# A nanobody against the helical surface of MntR

The surface this nanobody covers on MntR, a bacterial transcriptional regulator, is largely helical. Tyrosine, methionine and valine side chains form a nonpolar patch, with several acidic groups and a lysine around it. The structures and binding effects described here are all computational estimates, and it would take experiments to confirm them.

The MntR sequence: MEKTVPLSENIEDYLETILALQTQNTVARSKDIAEKLDIKRGSVTGMLKKLAARKLINYEPYGYVTLTPEGEKIAKKIEYRHMVLKDFLFRILEVDEARADETACRMEHAMDSQSFKKFVAFIATLDACPYRKQGID

The starting nanobody: QVKLEESGGGLVQAGRSLRLSCAASEHFRNFLRMGWFRQAPGKERESVAVIYWGSGSTSYADSVKGRFTISRDNAKKTLYLQMNSLKPEDTAVYYCAAIAYTEDGTTSWGQGTQVTVSS

Folding the sequences together gives this model.
């Protein structure tokens, strides 16, 4: 087995996206979720029904979506991991912002809690890219 | 666990401006994200503006776009909110919030500062 990709990673991406849209606009809409995840609206509708059945979201008429308390807890955890990883890639490794965001999105599900705690503690001590002192591009 | 202290609130006439400040404890090296939230009586707390500390990228609620500007001073660990063209509906308690490098990413909140906009 190479890498296990549990169903929760796909769920977590949706929950993180809904949190971001809900924070910006009070509610998320299925069309905005589809656009932000770059997927077809039909696929979004199917997943939203699954998330609602799992009681992670409130799925309202006309495509309005809000997080339940449990959904929000999961979303905030993933959002935090995304922010830490993106900040590392952007600020420390000087990866461009768009690539840092995409890479952070892919990385955020992989780390167990103990590894992530150590990663956070390490990154928190860094001010800038170490490669600049060595002339590495 | 970041200690946050807001200032700059008050009573102001509609159409005028206020500038809010939020001083963060000097013991934190880096923030991930800071923001301003507000809560009017009988309403839920809502996001007003956020800034990602490293990149400087900002996001605003639709109701304040073009009128409010969030900014930061990293050396002073201070967050600002410039509020122009204030409206009575902007009346609320304004809270500073921060996510710093912590074990679980818990949001730290200030005590809030009252902004009242009179007609």
């Amino acid at each position: 087995m190479e890498k296990t990709v549990p169903l929760s990673e796909n769920i977590e991406d949706y929950l993180e996206t809904i949190l971001a849209l809900q924070t910006q606009n009070t509610v998320a809409r299925s069309k905005d979720i589809a656009e932000k995840l770059d997927i077809k609206r039909g696929s979004v509708t199917g997943m939203l029904k699954k998330l609602a059945a799992r009681k992670l979201i409130n799925y309202e008429p006309y495509g309005y979506v809000t997080l339940t308390p449990e959904g929000e807890k999961i979303a905030k955890k993933i959002e935090y991991r995304h922010m830490v990883l993106k900040d590392f890639l952007f600020r420390i490794l000087e990866v461009d912002e768009a690539r840092a965001d995409e890479t952070a999105c892919r990385m955020e599900h992989a780390m167990d809690s103990q590894s992530f705690k150590k990663f956070v503690a390490f990154i928190a001590t860094l001010d800038a890219c170490p490669y600049r002192k060595q002339g590495i591009d | 666990q970041v200690k946050l202290e807001e200032s700059g609130g008050g009573l102001v006439q509609a159409g005028r401006s206020l500038r809010l400040s939020c001083a963060a404890s000097e013991h934190f090296r880096n923030f991930l994200r800071m923001g301003w939230f507000r809560q009017a009586p009988g309403k839920e707390r809502e996001s007003v503006a956020v800034i990602y500390w490293g990149s400087g990228s900002t996001s605003y609620a639709d109701s304040v776009k073009g009128r409010f500007t969030i900014s930061r001073d990293n050396a002073k660990k201070t967050l600002y909110l410039q509020m122009n063209s204030l409206k009575p509906e902007d009346t609320a308690v304004y809270y500073c919030a921060a996510i710093a490098y912590t074990e679980d990413g818990t949001t730290s909140w200030g005590q809030g500062t009252q902004v009242t906009v009179s007609s």

Residues are numbered sequentially along each chain, without an antibody numbering scheme. In the starting model, the nanobody's Leu32, Tyr52, Ile99 and Tyr101 cover the patch around MntR's Tyr80, Met83 and Val84. Its Arg29, Arg33 and Glu103 form salt bridges with the target's Asp127, Glu79 and Lys117, respectively. Each trial is made on the best design so far and compared with it.

## CDR3 and CDR1, from MntR's Tyr80 to Asp127

Trial 1 is p.Tyr101Thr, in CDR3. The tyrosine lies against MntR's Val84, Val120, Ile123 and Ala124 and makes a hydrogen bond to its Asp87. The mutation is predicted to destabilize the complex greatly, and the variant has no reliable binding pose. Threonine keeps a hydroxyl but has much less reach, so it probably cannot reproduce the tyrosine's contacts, though that need not be the whole explanation.

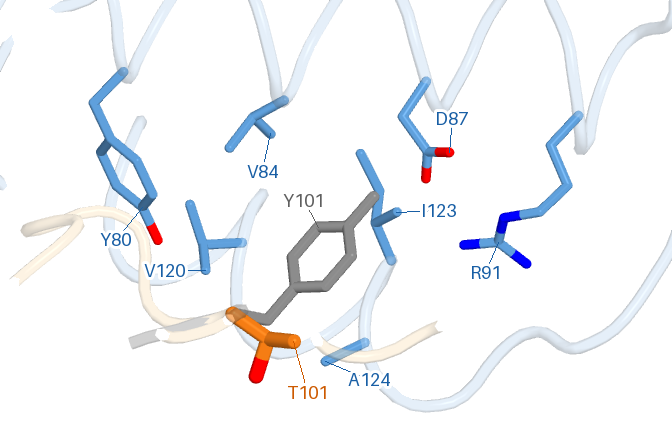
The p.Tyr101Thr variant is laid onto the starting pose, with the old side chain in gray, the new one in orange and MntR residues, including Val84, Asp87 and Ile123, in blue. Dashes in these pictures mark polar contacts in a single prediction; the text goes by what most predictions agree on, which may be fewer bonds.

In trial 2, p.Arg29Trp replaces the CDR1 arginine that pairs with the target's Asp127. The predicted effect is strongly negative. The model cannot place the nanobody with confidence, so there are no new contacts to read. Tryptophan is bulky and uncharged, and losing the ion pair may be part of the cost.

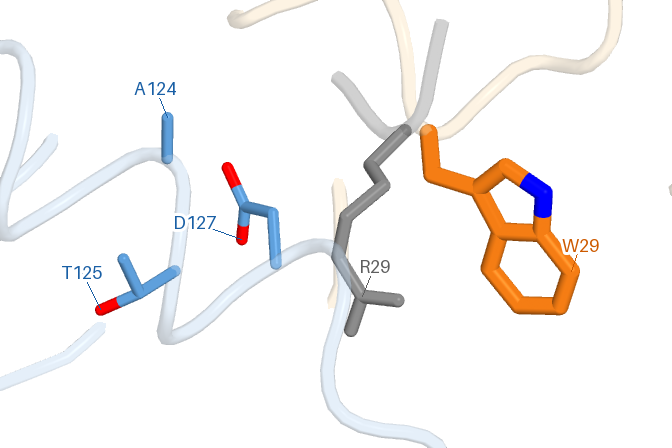
The p.Arg29Trp site is shown with MntR's Ala124, Thr125 and Asp127.

Trial 3, p.Arg29Glu, reverses the charge on the nanobody's side of that same salt bridge. This is predicted to destabilize the complex severely, and no dependable pose emerges. In the starting arrangement a glutamate would face the carboxylate of MntR's Asp127, which makes repulsion a plausible contributor.

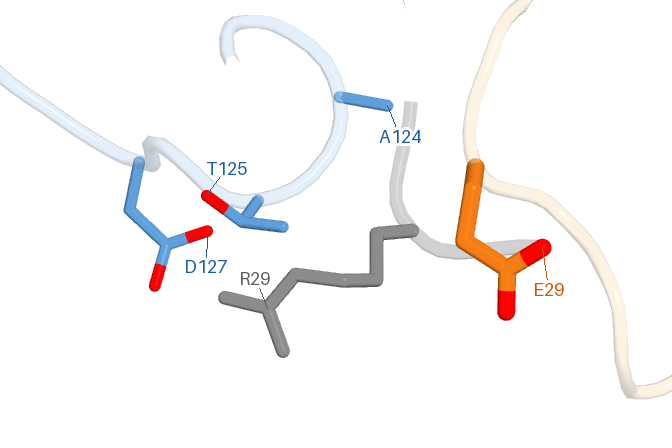
The p.Arg29Glu variant is overlaid on the starting pose beside MntR's Ala124, Thr125 and Asp127.

Back in CDR3, trial 4 makes p.Thr102Ile at a residue whose backbone hydrogen bonds to the target's Tyr80. The predicted effect is large and negative, with the nanobody's placement left uncertain. Isoleucine has the same backbone groups, so the contact alone does not explain this. Perhaps the threonine side chain helps to shape the loop.

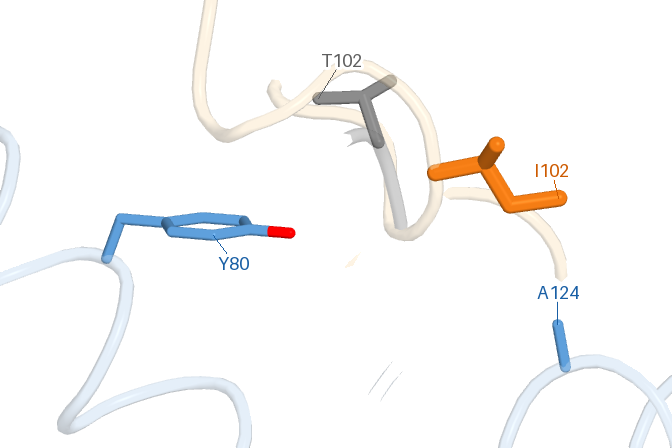
MntR's Tyr80 and Ala124 are drawn around p.Thr102Ile.

Trial 5 is p.Asn30Pro, where the CDR1 asparagine makes a hydrogen bond to the backbone of MntR's Leu126. Proline is predicted to destabilize the complex. It rests against the target's Asp127, while the nanobody's neighbouring Arg29 loses its salt bridge to that residue. Proline cannot donate a hydrogen bond and restricts the backbone, which could account for the loss of both polar links.

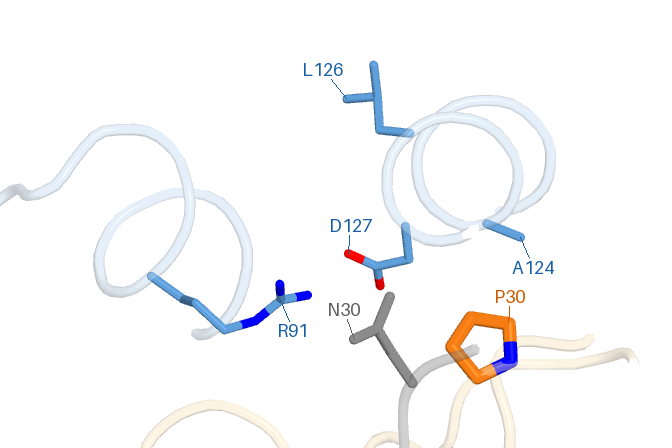
The p.Asn30Pro site appears with MntR's Arg91, Ala124, Leu126 and Asp127.

With p.Tyr101Arg, trial 6 returns to the ring that spans the target's nonpolar patch and Asp87. The predicted effect is strongly negative, and the variant finds no convincing pose. Arginine could in principle pair with the aspartate, but it may also have to bury its charge among valine and isoleucine side chains.

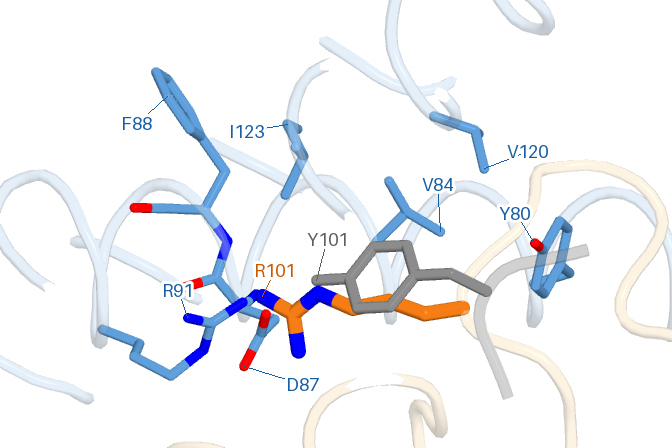
The p.Tyr101Arg variant is laid onto the starting pose near MntR's Val84, Asp87, Arg91 and Val120.

Trial 7, p.Arg29Tyr, puts a phenol in place of the arginine bridging to MntR's Asp127. It is predicted to destabilize the complex substantially, again without a trustworthy pose. Aromatic and acidic replacements have now fared alike, suggesting that the loss of arginine matters more than what takes its place.

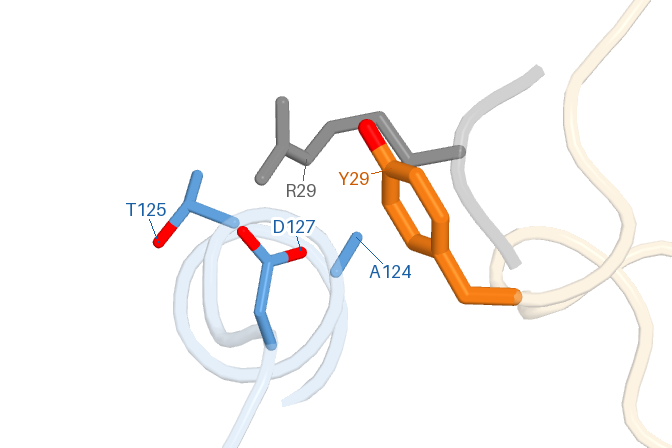
An overlay of p.Arg29Tyr on the starting pose includes MntR's Ala124, Thr125 and Asp127.

Trial 8 introduces p.Glu103Lys in CDR3, where the glutamate lies along the target's Lys117 and forms a salt bridge with it. The predicted effect is very negative, and the binding geometry is unresolved. A likely reason is that an attractive pair becomes two neighbouring positive charges. The starting nanobody is still the best design so far.

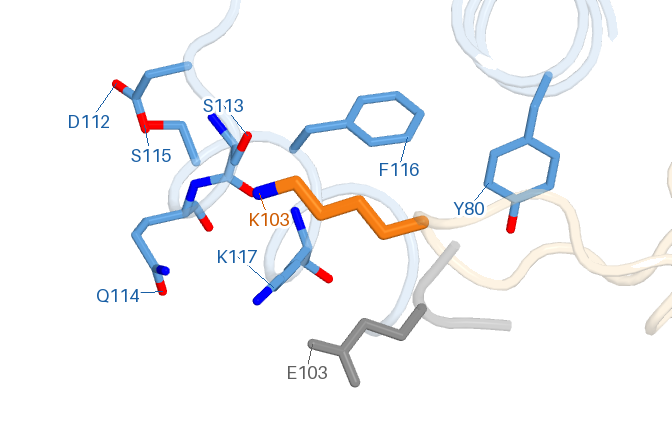
The p.Glu103Lys variant is set on the starting pose, with MntR's Tyr80 and the stretch from Asp112 to Lys117.

## The helical face around MntR's Met83 and Phe90

Trial 9 moves to CDR2 with p.Tyr52Asn, at a ring that sits against the target's Met83. The mutation is predicted to destabilize the complex. Asn52 makes no persistent contact with MntR. Aromatic rings are good partners for methionine, and a short polar amide probably leaves this one less well covered.

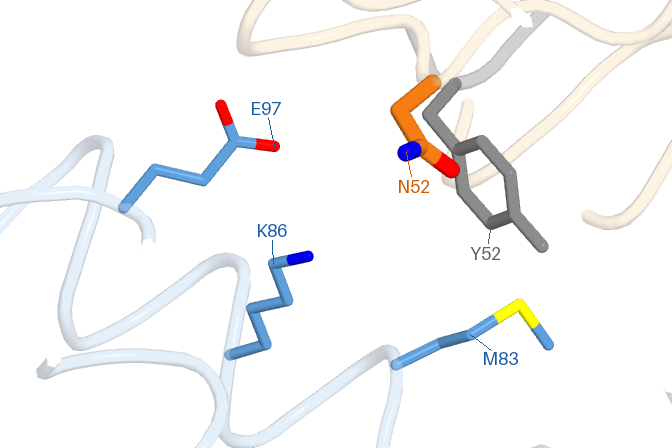
The p.Tyr52Asn site is shown with MntR's Met83, Lys86 and Glu97.

In trial 10, p.Tyr101Phe removes just the hydroxyl from the tyrosine that touches MntR's Val84, Val120, Ile123 and Ala124 and bonds to its Asp87. The predicted effect is strongly negative, with no pose secure enough to interpret. Since the ring remains, the starting arrangement may depend on the hydroxyl and its hydrogen bond as well as on nonpolar packing.

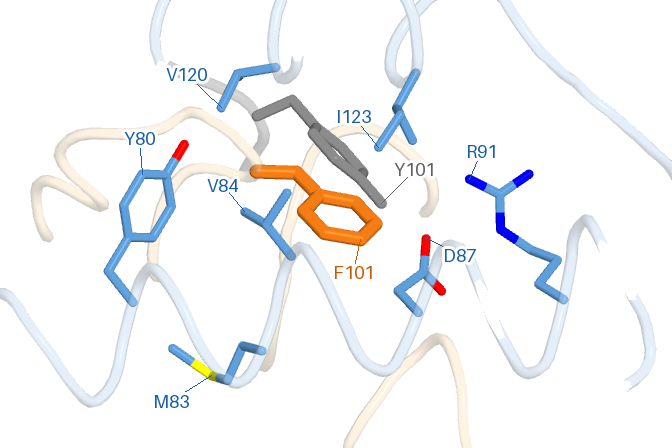
The p.Tyr101Phe variant is superposed on the starting pose among MntR's Val84, Asp87, Val120 and Ile123.

Trial 11, p.Leu32Phe, enlarges a CDR1 side chain that nestles against the target's Tyr80, Met83, Val84 and Asp87. Here the predicted effect is negative. Phenylalanine touches the same residues, but the nanobody shifts. Its Arg29 and Arg33 lose their salt bridges to MntR's Asp127 and Glu79, and its Asn30 loses the bond to the target's Leu126 backbone. Making room for the ring seems to cost polar contacts elsewhere.

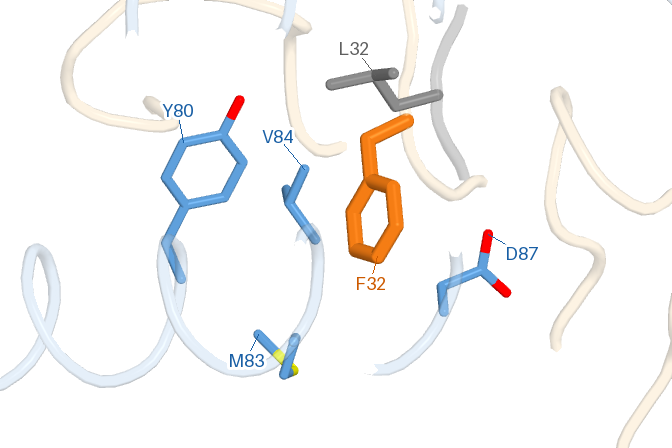
The starting binder is laid onto the p.Leu32Phe pose, with MntR's Tyr80, Met83, Val84 and Asp87.

Trial 12 is p.Ser55Lys, at a small CDR2 residue lying against MntR's Phe90. Lysine is predicted to destabilize the complex greatly, and the model offers no reliable placement. A long, charged side chain may fit poorly where the loop approaches the aromatic ring.

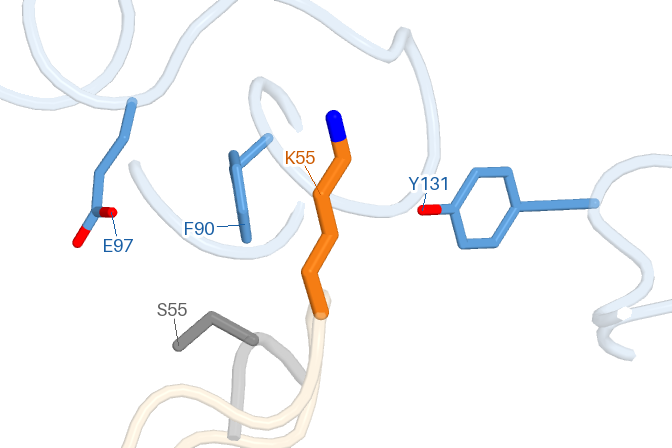
MntR's Phe90, Glu97 and Tyr131 are drawn around p.Ser55Lys.

Trial 13 makes p.Tyr101Asn, exchanging the ring that contacts the target's Val84, Asp87, Val120, Ile123 and Ala124 for a small amide. This is predicted to stabilize the complex, and the variant becomes the best design so far. Asn101 only grazes MntR's Tyr80 and Val84, and the nanobody settles into a different pose. Its Leu32 leaves the target's Val84 and Asp87 and, together with Arg33, now lies against MntR's Glu79. Framework Ser47 gains a hydrogen bond to the backbone of the target's Thr23, while the nanobody's Asn30 loses its bond to MntR's Leu126.

The benefit probably comes from this repositioning, since the asparagine itself touches so little. The contacts do not explain why threonine, also small and polar, fares so differently.

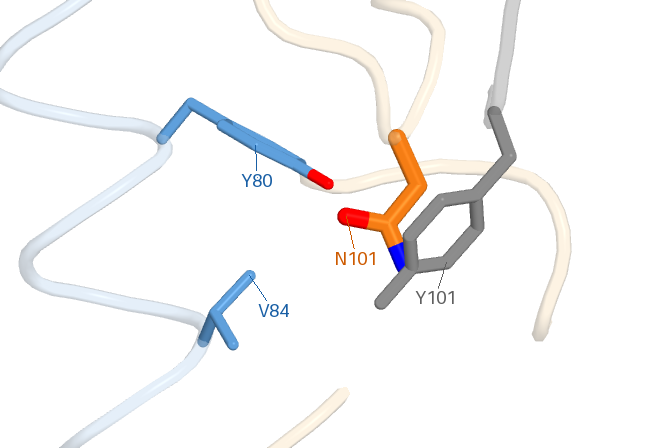
The starting binder is laid onto the p.Tyr101Asn pose beside MntR's Tyr80 and Val84.

## CDR1, CDR3 and the helix bearing MntR's Lys76 and Glu79

With Asn101 carried forward, trial 14 adds p.Leu32Arg. The leucine now touches the target's Glu79, Tyr80 and Met83. The predicted effect is positive, making this double mutant the best design so far. Arg32 lies against Glu79 and Tyr80 and forms a salt bridge with the glutamate, and the nanobody's Arg33 gains a contact with MntR's Thr23. Arginine seems to suit this mixed surface, with an aliphatic stem to keep some of leucine's packing and a charged tip to meet the carboxylate.

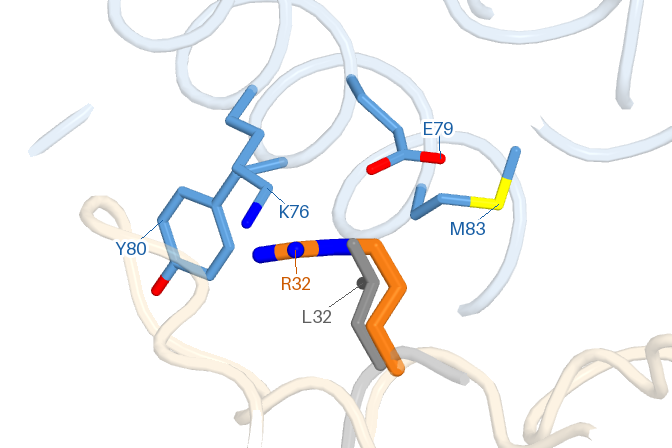
The p.Leu32Arg site appears with MntR's Lys76, Glu79, Tyr80 and Met83.

Trial 15 applies p.Arg29Asn to the double mutant, in which Arg29 no longer has a lasting contact with MntR. The mutation is predicted to destabilize the complex strongly. Asn29 just brushes the target's Tyr131, and framework Glu46 loses its contact with MntR's Thr26. These small changes hardly explain so large an effect. The original salt bridge cannot be the whole story at position 29, and the arginine may also influence loop conformation or longer-range electrostatics.

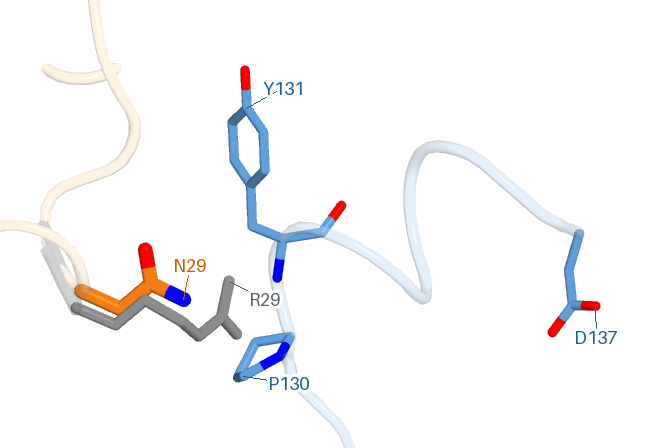
The p.Arg29Asn site is shown with MntR's Pro130, Tyr131 and Asp137.

In trial 16, p.Gly105Ala adds a methyl group to a CDR3 residue whose backbone hydrogen bonds to the target's Lys76. The predicted effect is large and negative, and the pose becomes uncertain. Glycine allows backbone angles and close approaches that alanine disfavors, and the loop may need one or the other to reach the lysine.

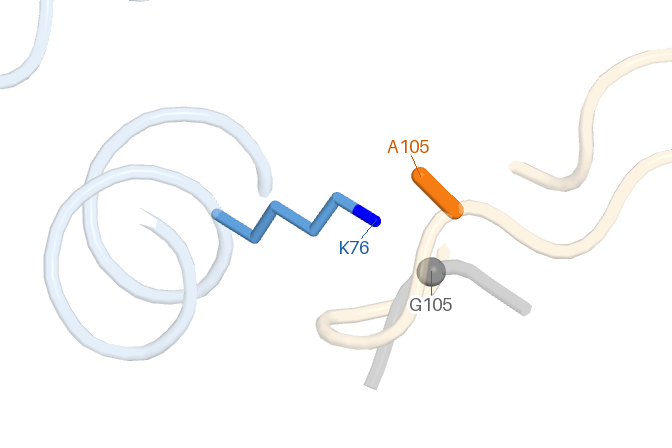
MntR's Lys76 is drawn beside p.Gly105Ala.

Trial 17, p.Arg32Tyr, replaces the arginine that rests on MntR's Tyr80 and pairs with its Glu79. Tyrosine is predicted to destabilize the complex severely, leaving no credible pose. A neutral ring cannot preserve the salt bridge, and its rigid bulk may be awkward here too, as phenylalanine's appears to be in the starting design.

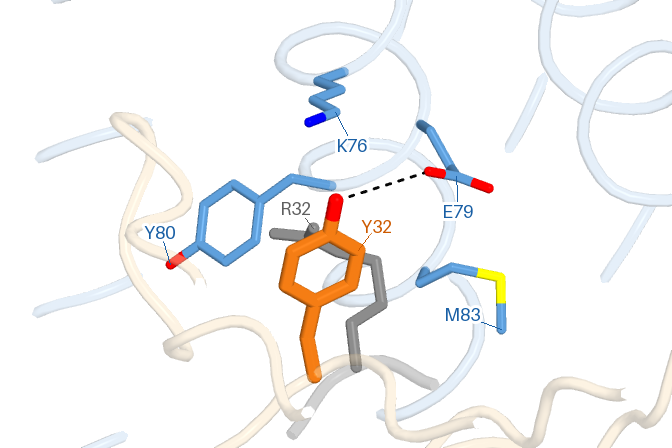
The view of p.Arg32Tyr includes MntR's Lys76, Glu79, Tyr80 and Met83.

Trial 18, p.Arg32Lys, changes the kind of cation facing the target's Glu79 and Tyr80. The predicted effect is strongly negative, and the nanobody cannot be placed reliably. Positive charge alone is apparently insufficient. Arginine's greater reach and flat guanidinium group, which can hydrogen bond to both oxygens of a carboxylate, probably matter as well.

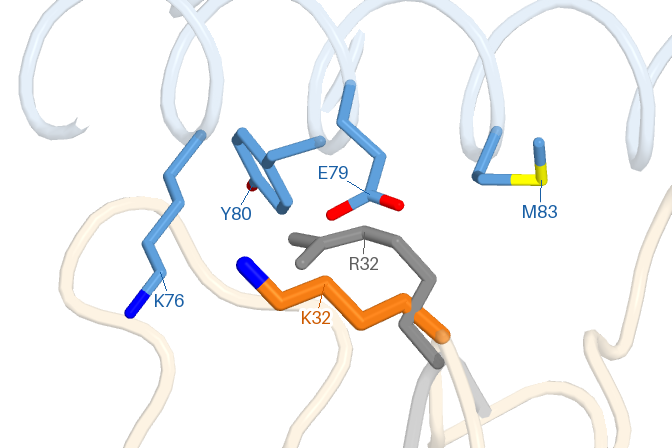
MntR's Lys76, Glu79, Tyr80 and Met83 surround the p.Arg32Lys site.

## The whole interface

The best design overall carries p.Leu32Arg + p.Tyr101Asn, which together are predicted to stabilize the complex greatly relative to the start. Its interface is modelled with confidence.

Its sequence: QVKLEESGGGLVQAGRSLRLSCAASEHFRNFRRMGWFRQAPGKERESVAVIYWGSGSTSYADSVKGRFTISRDNAKKTLYLQMNSLKPEDTAVYYCAAIANTEDGTTSWGQGTQVTVSS

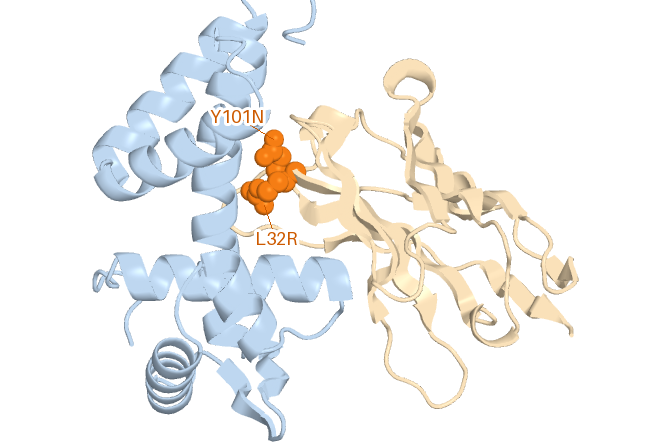
The whole complex shows MntR in pale blue and the nanobody in pale orange, with the side chains of p.Leu32Arg + p.Tyr101Asn as orange spheres.

The predictions favor a binder that meets MntR's Glu79 with arginines at positions 32 and 33 and covers its Met83 with a ring such as Tyr52. At position 101 they favor asparagine over tyrosine, threonine, arginine or phenylalanine. Arg32 is tested only alongside Asn101, so its advantage may depend on the shifted pose.

Around that centre, the nanobody's small Ser55 lies against the target's Phe90 and joins Ser57 in hydrogen bonding to MntR's Glu97. In CDR3, Glu103 rests on the target's Lys77 and Tyr80, while Thr107 and the Gly105 backbone bond to its Lys76. Framework residues Glu46, Ser47, Tyr60, Ala61 and Asp62, together with CDR2's Val50, engage MntR from Thr23 to Thr26, largely through hydrogen bonds involving backbone groups. No trial tests the side chains in that last group.

The predictions also favor keeping Arg29, despite its lack of a steady partner, along with Thr102 and Glu103, although those two are probed only in the starting design. They argue against aromatic rings or lysine at position 32, proline at 30, a short amide at 52, lysine at 55 or 103, and even an added methyl group at 105.